Target: thioredoxin domain-containing protein from the Parcubacteria group.

Target sequence: MKLLKFGAVWCKECLVMKPMWAEIEEEIPELASEYYEADDNPEILKKYSVSDVPAFIFLDKEGTEILRLQGLQSKEELVKIVKENLDK

Starting nanobody (VHH), numbered sequentially along the chain: EVQLQASGGGLVQPGGSLRLSCAASGISISSLDMSWYRQAPGKQREVVATIITSGRAYYQDSVEGRFTISRDMAKNTVYLQMNSLKPEDTAVYFCNAMDPALGGVEYWGQGTQVTVSS

In silico complex, binder last:
Amino acid sequence: MKLLKFGAVWCKECLVMKPMWAEIEEEIPELASEYYEADDNPEILKKYSVSDVPAFIFLDKEGTEILRLQGLQSKEELVKIVKENLDK
Amino acid sequence: EVQLQASGGGLVQPGGSLRLSCAASGISISSLDMSWYRQAPGKQREVVATIITSGRAYYQDSVEGRFTISRDMAKNTVYLQMNSLKPEDTAVYFCNAMDPALGGVEYWGQGTQVTVSS
């Protein structure tokens, strides 16, 4: 499983989510993730049809989307989702 | 009517300090996520710091360790203490309030100019 994180410098919710993901990644070091600044990566936003930030897209080992989340999330919810999908 | 009034900008030399204030009326800041944004000429507006209702603060990487957002509940005011100012901090600074209970309704103050120049 691979996580794509999308954010922007104008995005207040992205600022809040950043340390939350840092905590989760420290607790689950096997979580692979990538971050994309939306205004610097228009081709990647188009590829994944990302229209709003923050966005979190979970891909399986083959690169197929498992699920996506948008907006503020709780740490508890994210940890649950990561653990449920980590081996996919 | 909710109003946010930002003040405290000015001209300062590199390495100097300024304290911005954002006085709120018509709503208690204890129920709001309060943020400071800035916009330099020809650049995209960016969020600099946010303090959420619990009191936890978040900062953009370029200002972390130099800027501090804080609240005074008795004065219903949010501050941005800006230390070790650099020319790249030159911008108009805006106060923003967001009510998480109302589906993210936002309120904006007028900007205050910060200029860091020798």

All structures and binding outcomes here are computed predictions rather than measurements.

## Round 1

S28T/D33Y/D99N/L102R is predicted to be strongly deleterious, so the starting design remains the reference. Of the mutated residues, only D33 in CDR1 reaches the target, grazing K12. The variant cannot be placed on the target with confidence, and the old contacts do not reveal which mutation is responsible.

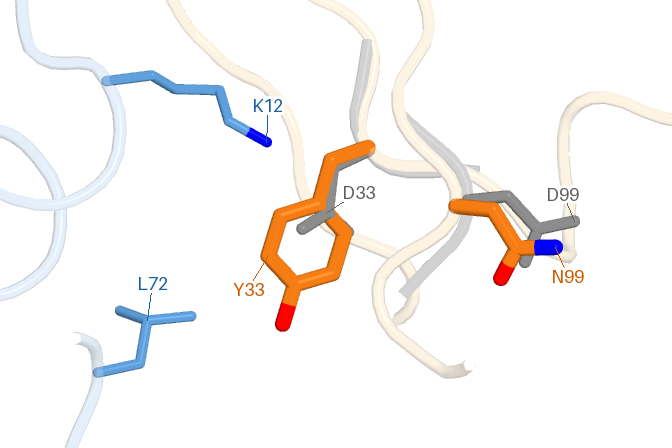
D33Y/D99N is overlaid on the reference pose near target K12 and L72, with old side chains in gray, new ones in orange and target residues in blue. These views use one predicted model apiece and draw its polar contacts as dashes; the text goes by what most predictions agree on, which may be fewer bonds.

## Round 2

The CDR2 pair Y58S/Y59S is predicted to be strongly deleterious and is dropped. In the reference, binder Y58 lies against L15, V16 and P19, a hydrophobic patch on a target helix, while Y59 only brushes L15. The variant has no reliable pose. Serine is probably too small and polar to replace the ring at 58, although the two mutations are not separated here.

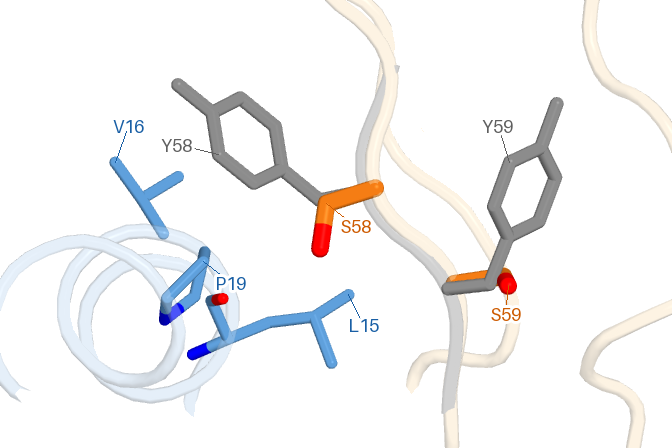
Y58S/Y59S is overlaid on the reference pose beside target L15, V16 and P19.

## Round 3

Y59G is predicted to be beneficial and becomes the reference. Like the tyrosine, the glycine makes only marginal contact with target L15. The gains are in the binder framework: V47 now rests against target W10, and Q60 meets target L15 and hydrogen-bonds to the backbone of target V9. Removing the side chain, or freeing the backbone, may let these neighbours settle closer.

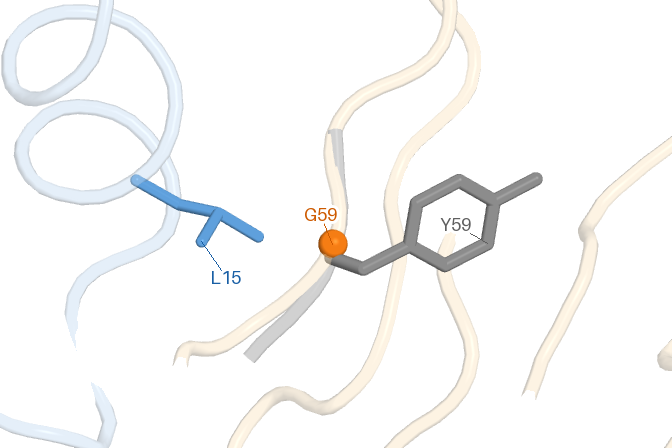
Y59G is shown next to target L15.

## Round 4

For L102R/E106D, the predicted effect is strongly deleterious, and the reference stands. In CDR3, position 102 has no lasting target contact as either leucine or arginine, and the shorter D106 keeps the salt bridge that E106 makes with target K12. The contacts do not explain the result.

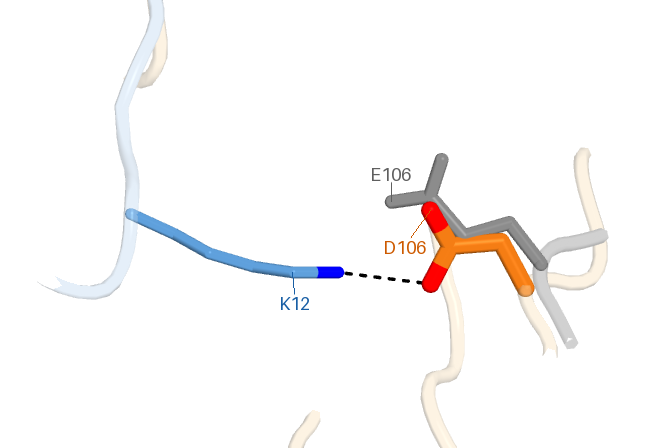
E106D is shown with target K12.

## Round 5

S28T/I29L/G59Y/V105P is predicted to be deleterious and is not kept. Binder positions 28, 29 and 105 make no stable target contact before or after, and the restored Y59 just skims target L15.

Binder D33 gains a salt bridge to target K12, but N96 loses its hydrogen bond to that lysine, and Q60 lets go of target V9 and L15. The change at Q60 reverses a gain from round 3, which points to G59Y without excluding the other mutations.

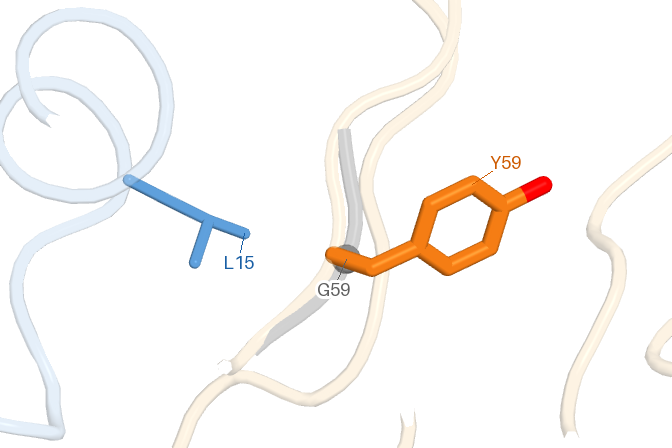
G59Y is shown beside target L15.

## Round 6

On its own, D33F is predicted to be strongly deleterious, leaving the reference unchanged. The aspartate has no consistent target contact in the reference, whereas the phenylalanine reaches L72 in a target loop. However, binder V47 parts from target W10, Q60 from target L15, and N96 from target K12. The new hydrophobic contact seems to come at the expense of the fit elsewhere, and removing a negative charge near K12 may also matter.

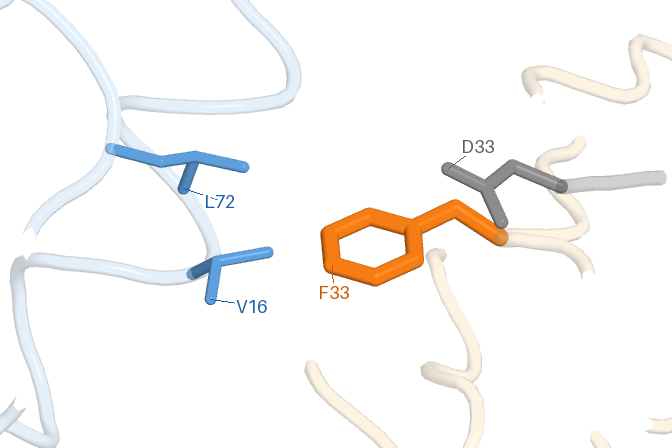
D33F is shown with target V16 and L72.

## Round 7

T50N/Y58W is predicted to be strongly deleterious and is discarded. In the reference, binder T50 lightly touches target K12 and L15, and Y58 covers the helical patch. No dependable pose emerges for the variant. Tryptophan may be too bulky at 58, or asparagine may be poorly suited to the edge of the patch.

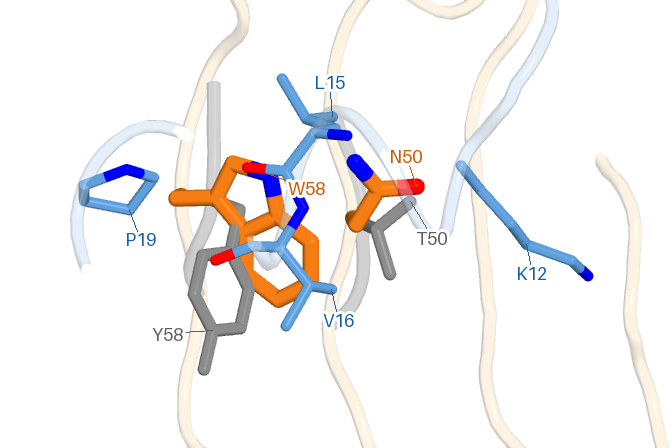
T50N/Y58W is laid onto the reference pose with target K12, L15, V16 and P19.

## Round 8

D33F/M98D is predicted to be beneficial, and both mutations enter the reference. Binder F33 again sits against target L72. In CDR3, D98 keeps the contact that methionine made with target K12 and adds a salt bridge, while the hydrogen bond from binder N96 to K12 is lost.

Because D33F alone fares much worse on the same reference, M98D accounts for the turnaround in the presence of F33. A plausible reading is that the lysine's positive charge favors a nearby carboxylate, which position 98 now supplies while 33 makes a hydrophobic contact.

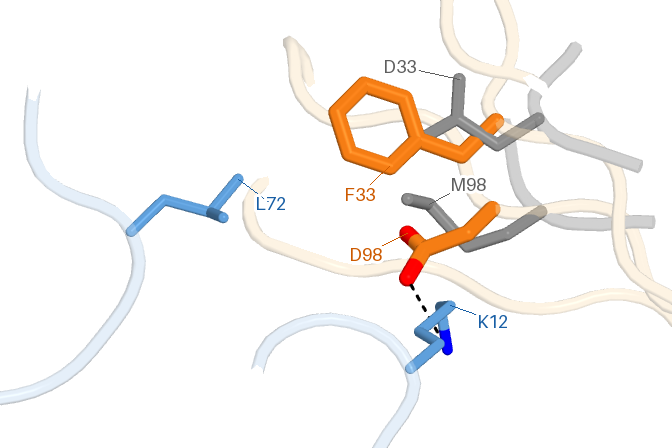
D33F/M98D is shown with target K12 and L72.

## Round 9

The prediction for F33W/R56S/A101R/G104S is beneficial, and all four mutations are carried forward. Where phenylalanine meets only target L72, the larger indole of W33 also spans K12, E13 and V16, linking the target's loop and helix. Binder Q44 gains contact with target V9, and N96 recovers its hydrogen bond to target K12.

R56S gives up a salt bridge with target E23, which therefore appears dispensable here. Binder positions 101 and 104 have no persistent target contact in either form. W33 is the likeliest source of the gain, but this round does not isolate it.

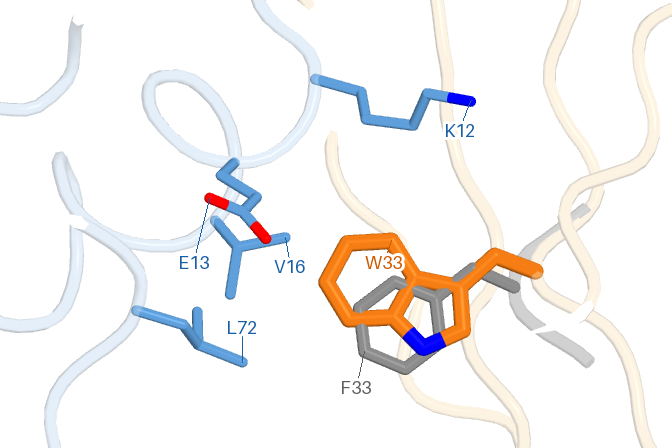
F33W is shown among target K12, E13, V16 and L72.

## Round 10

S35N/G59Q is predicted to be deleterious, so the reference holds. Before and after, binder position 35 only grazes target K12, and 59 only grazes target L15. The hydrogen bond from binder N96 to K12 disappears. A larger residue at 35 could disturb the groups around the lysine, and glutamine could undo the advantage of glycine at 59.

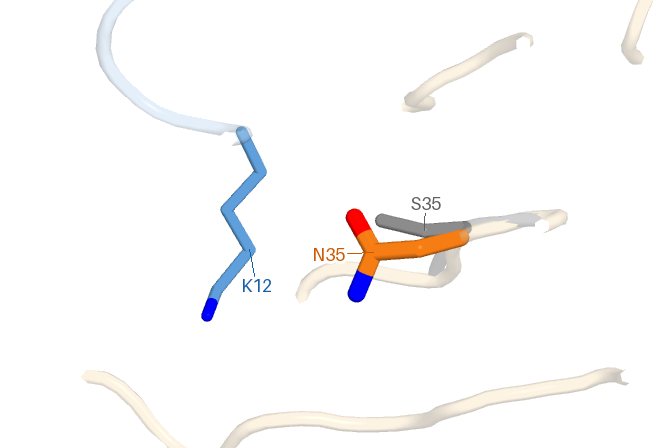
S35N is shown near target K12.

## Round 11

W33Y/I52T has a strongly deleterious predicted effect and is not retained. Tyrosine keeps only a faint contact with target L72, giving up tryptophan's coverage of K12, E13 and V16. Binder T52 loses isoleucine's light touch on target V16.

The losses spread: framework Y37 no longer lies against target W10 or hydrogen-bonds to its backbone, and binder N96 releases target K12. The smaller, more polar ring is the likely cause, though I52T may contribute.

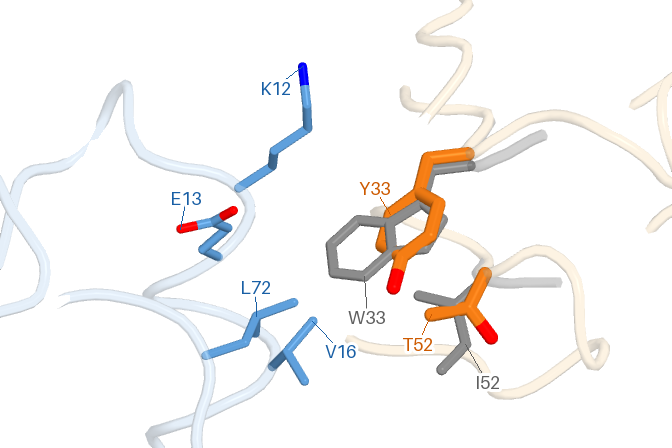
W33Y/I52T is shown with target K12, E13, V16 and L72.

## Round 12

W33N/Y58W is predicted to be strongly deleterious and is set aside. It alters both binder W33 and Y58, the aromatic residues lying along the target helix, and the resulting complex is too uncertain to assign contacts. Asparagine offers far less surface than an indole, and Y58W also features in the unfavorable round 7, so either could be responsible.

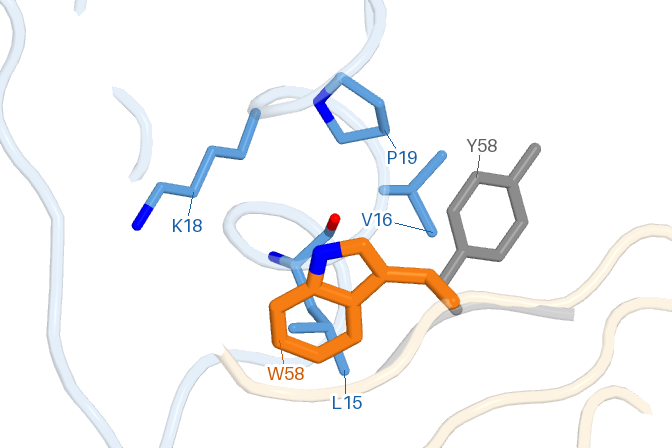
Y58W is overlaid on the reference pose by target L15, V16, K18 and P19.

## Round 13

The single mutation S35G is predicted to be deleterious, and serine stays. Both residues make only slight contact with target K12, but the lysine's surroundings change. It gains a backbone hydrogen bond with binder W33 and contacts with binder Y37 and T50, while losing its salt bridge to E106. Serine may help hold K12 in an arrangement that allows this charge pair, which the added contacts apparently do not make up for.

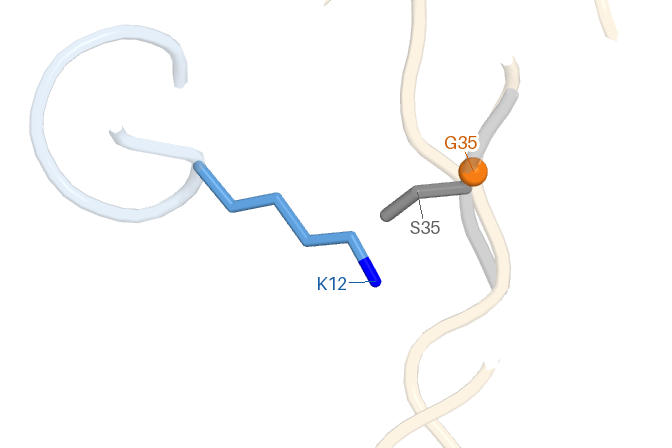
S35G is shown beside target K12.

## Round 14

Y58L/E106I is predicted to be strongly deleterious, and the reference is unchanged. Leucine still meets target L15 and V16 but no longer reaches P19, and the uncharged I106 loses the salt bridge to target K12. Binder Y37 also detaches from target W10, and Q44 from target V9. Both mutations remove a direct interaction, so the cost cannot be assigned to just one.

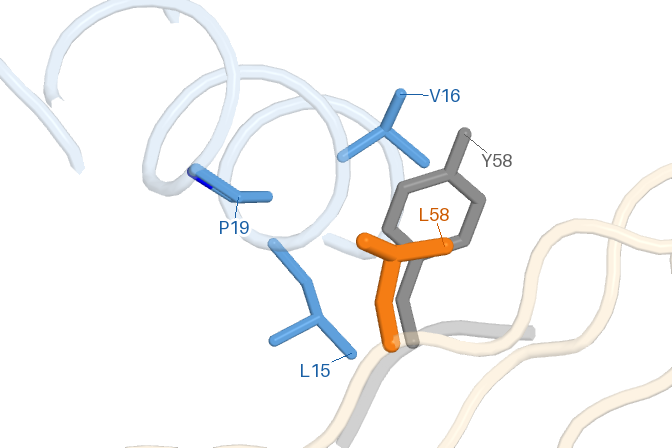
Y58L is shown against target L15, V16 and P19.

## Round 15

For Y58K alone, the prediction is strongly deleterious, so tyrosine is kept. With the ring that covers target L15, V16 and P19 gone, the binder has no trustworthy placement. A flexible, charged side chain is probably a poor match for this nonpolar surface. As a single mutation, this is direct evidence that position 58 matters to the modelled complex.

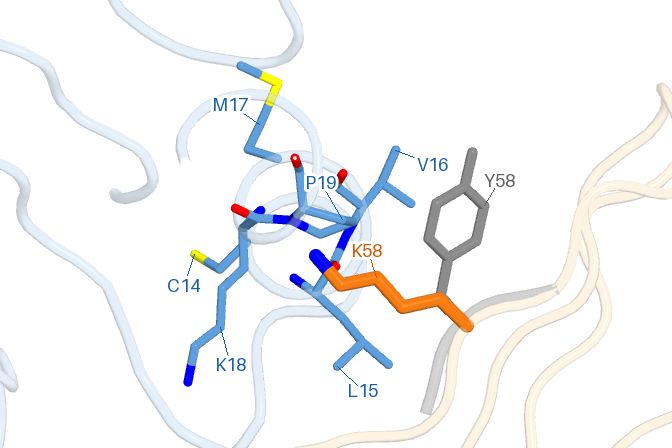
Y58K is laid onto the reference pose alongside target residues C14 through P19.

## Round 16

Y58F/G59N/N96P/E106P is predicted to be strongly deleterious and is dropped. The variant yields no reliable complex. The prolines remove the side chains that give target K12 a hydrogen bond and a salt bridge, and may also distort CDR3, while G59N replaces the glycine favored in round 3. Amid these changes, whether binder Y58 needs its hydroxyl remains open.

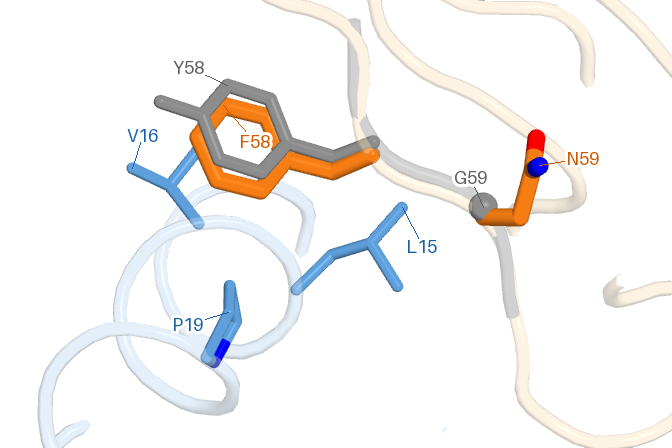
Y58F/G59N is overlaid on the reference pose near target L15, V16 and P19.

## Round 17

W33D is predicted to be strongly deleterious, and tryptophan remains. Aspartate keeps none of the contacts with target K12, E13, V16 and L72, and binder Y37 loses its hold on target W10. Although aspartate is the starting residue, this background clearly favors the indole, probably because its broad surface also steadies the neighbouring interface.

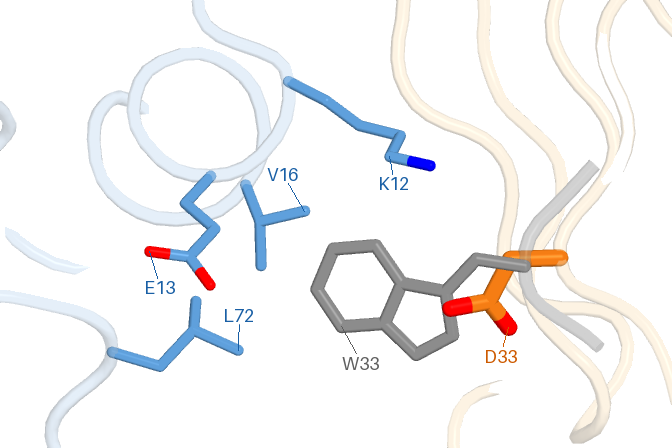
W33D is shown with target K12, E13, V16 and L72.

## Final design

The best design is the reference from round 9, which carries D33W/R56S/Y59G/M98D/A101R/G104S relative to the start. Together these mutations are predicted to be strongly beneficial, and the interface is modelled with confidence.

Final sequence: EVQLQASGGGLVQPGGSLRLSCAASGISISSLWMSWYRQAPGKQREVVATIITSGSAYGQDSVEGRFTISRDMAKNTVYLQMNSLKPEDTAVYFCNADDPRLGSVEYWGQGTQVTVSS

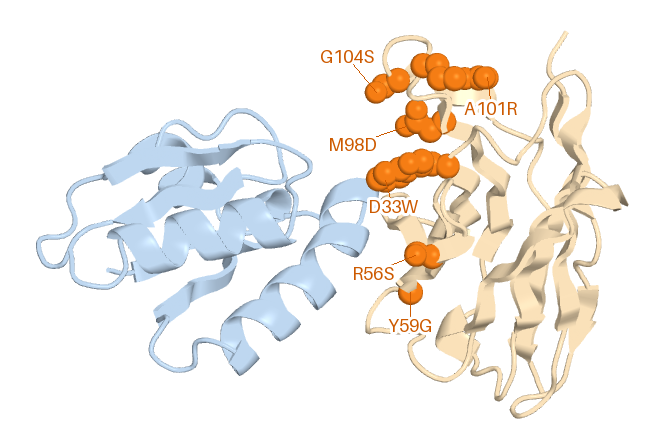
The final complex is shown with the target in pale blue, the binder in pale orange and the side chains that differ from the start as orange spheres.

## What the target wants

The predictions favor aromatic coverage of the target helix: tryptophan at binder position 33, spanning target K12, E13, V16 and the loop residue L72, and tyrosine at 58, over target L15, V16 and P19. They also favor acidic and polar partners around target K12, with salt bridges from binder D98 and E106, a hydrogen bond from N96, and serine nearby at 35. Glycine is preferred at binder 59, apparently for its effect on its neighbours.

The framework carries much of the remaining modelled interface, although its residues are never mutated here. Binder Y37, Q44, E46 and V47 hold the target's V9 and W10 loop, with V47 and V9 paired backbone to backbone. Binder Q44 also hydrogen-bonds to target D39, Q60 rests on target L15, and D61 forms a salt bridge with target K18.

The predictions argue against small or charged replacements for binder W33 and Y58, and against removing acidic side chains near target K12 without supplying another. Other aromatics are not assured substitutes: phenylalanine at 33 is favored only alongside D98, and every variant that replaces Y58 fares much worse, though most carry additional mutations.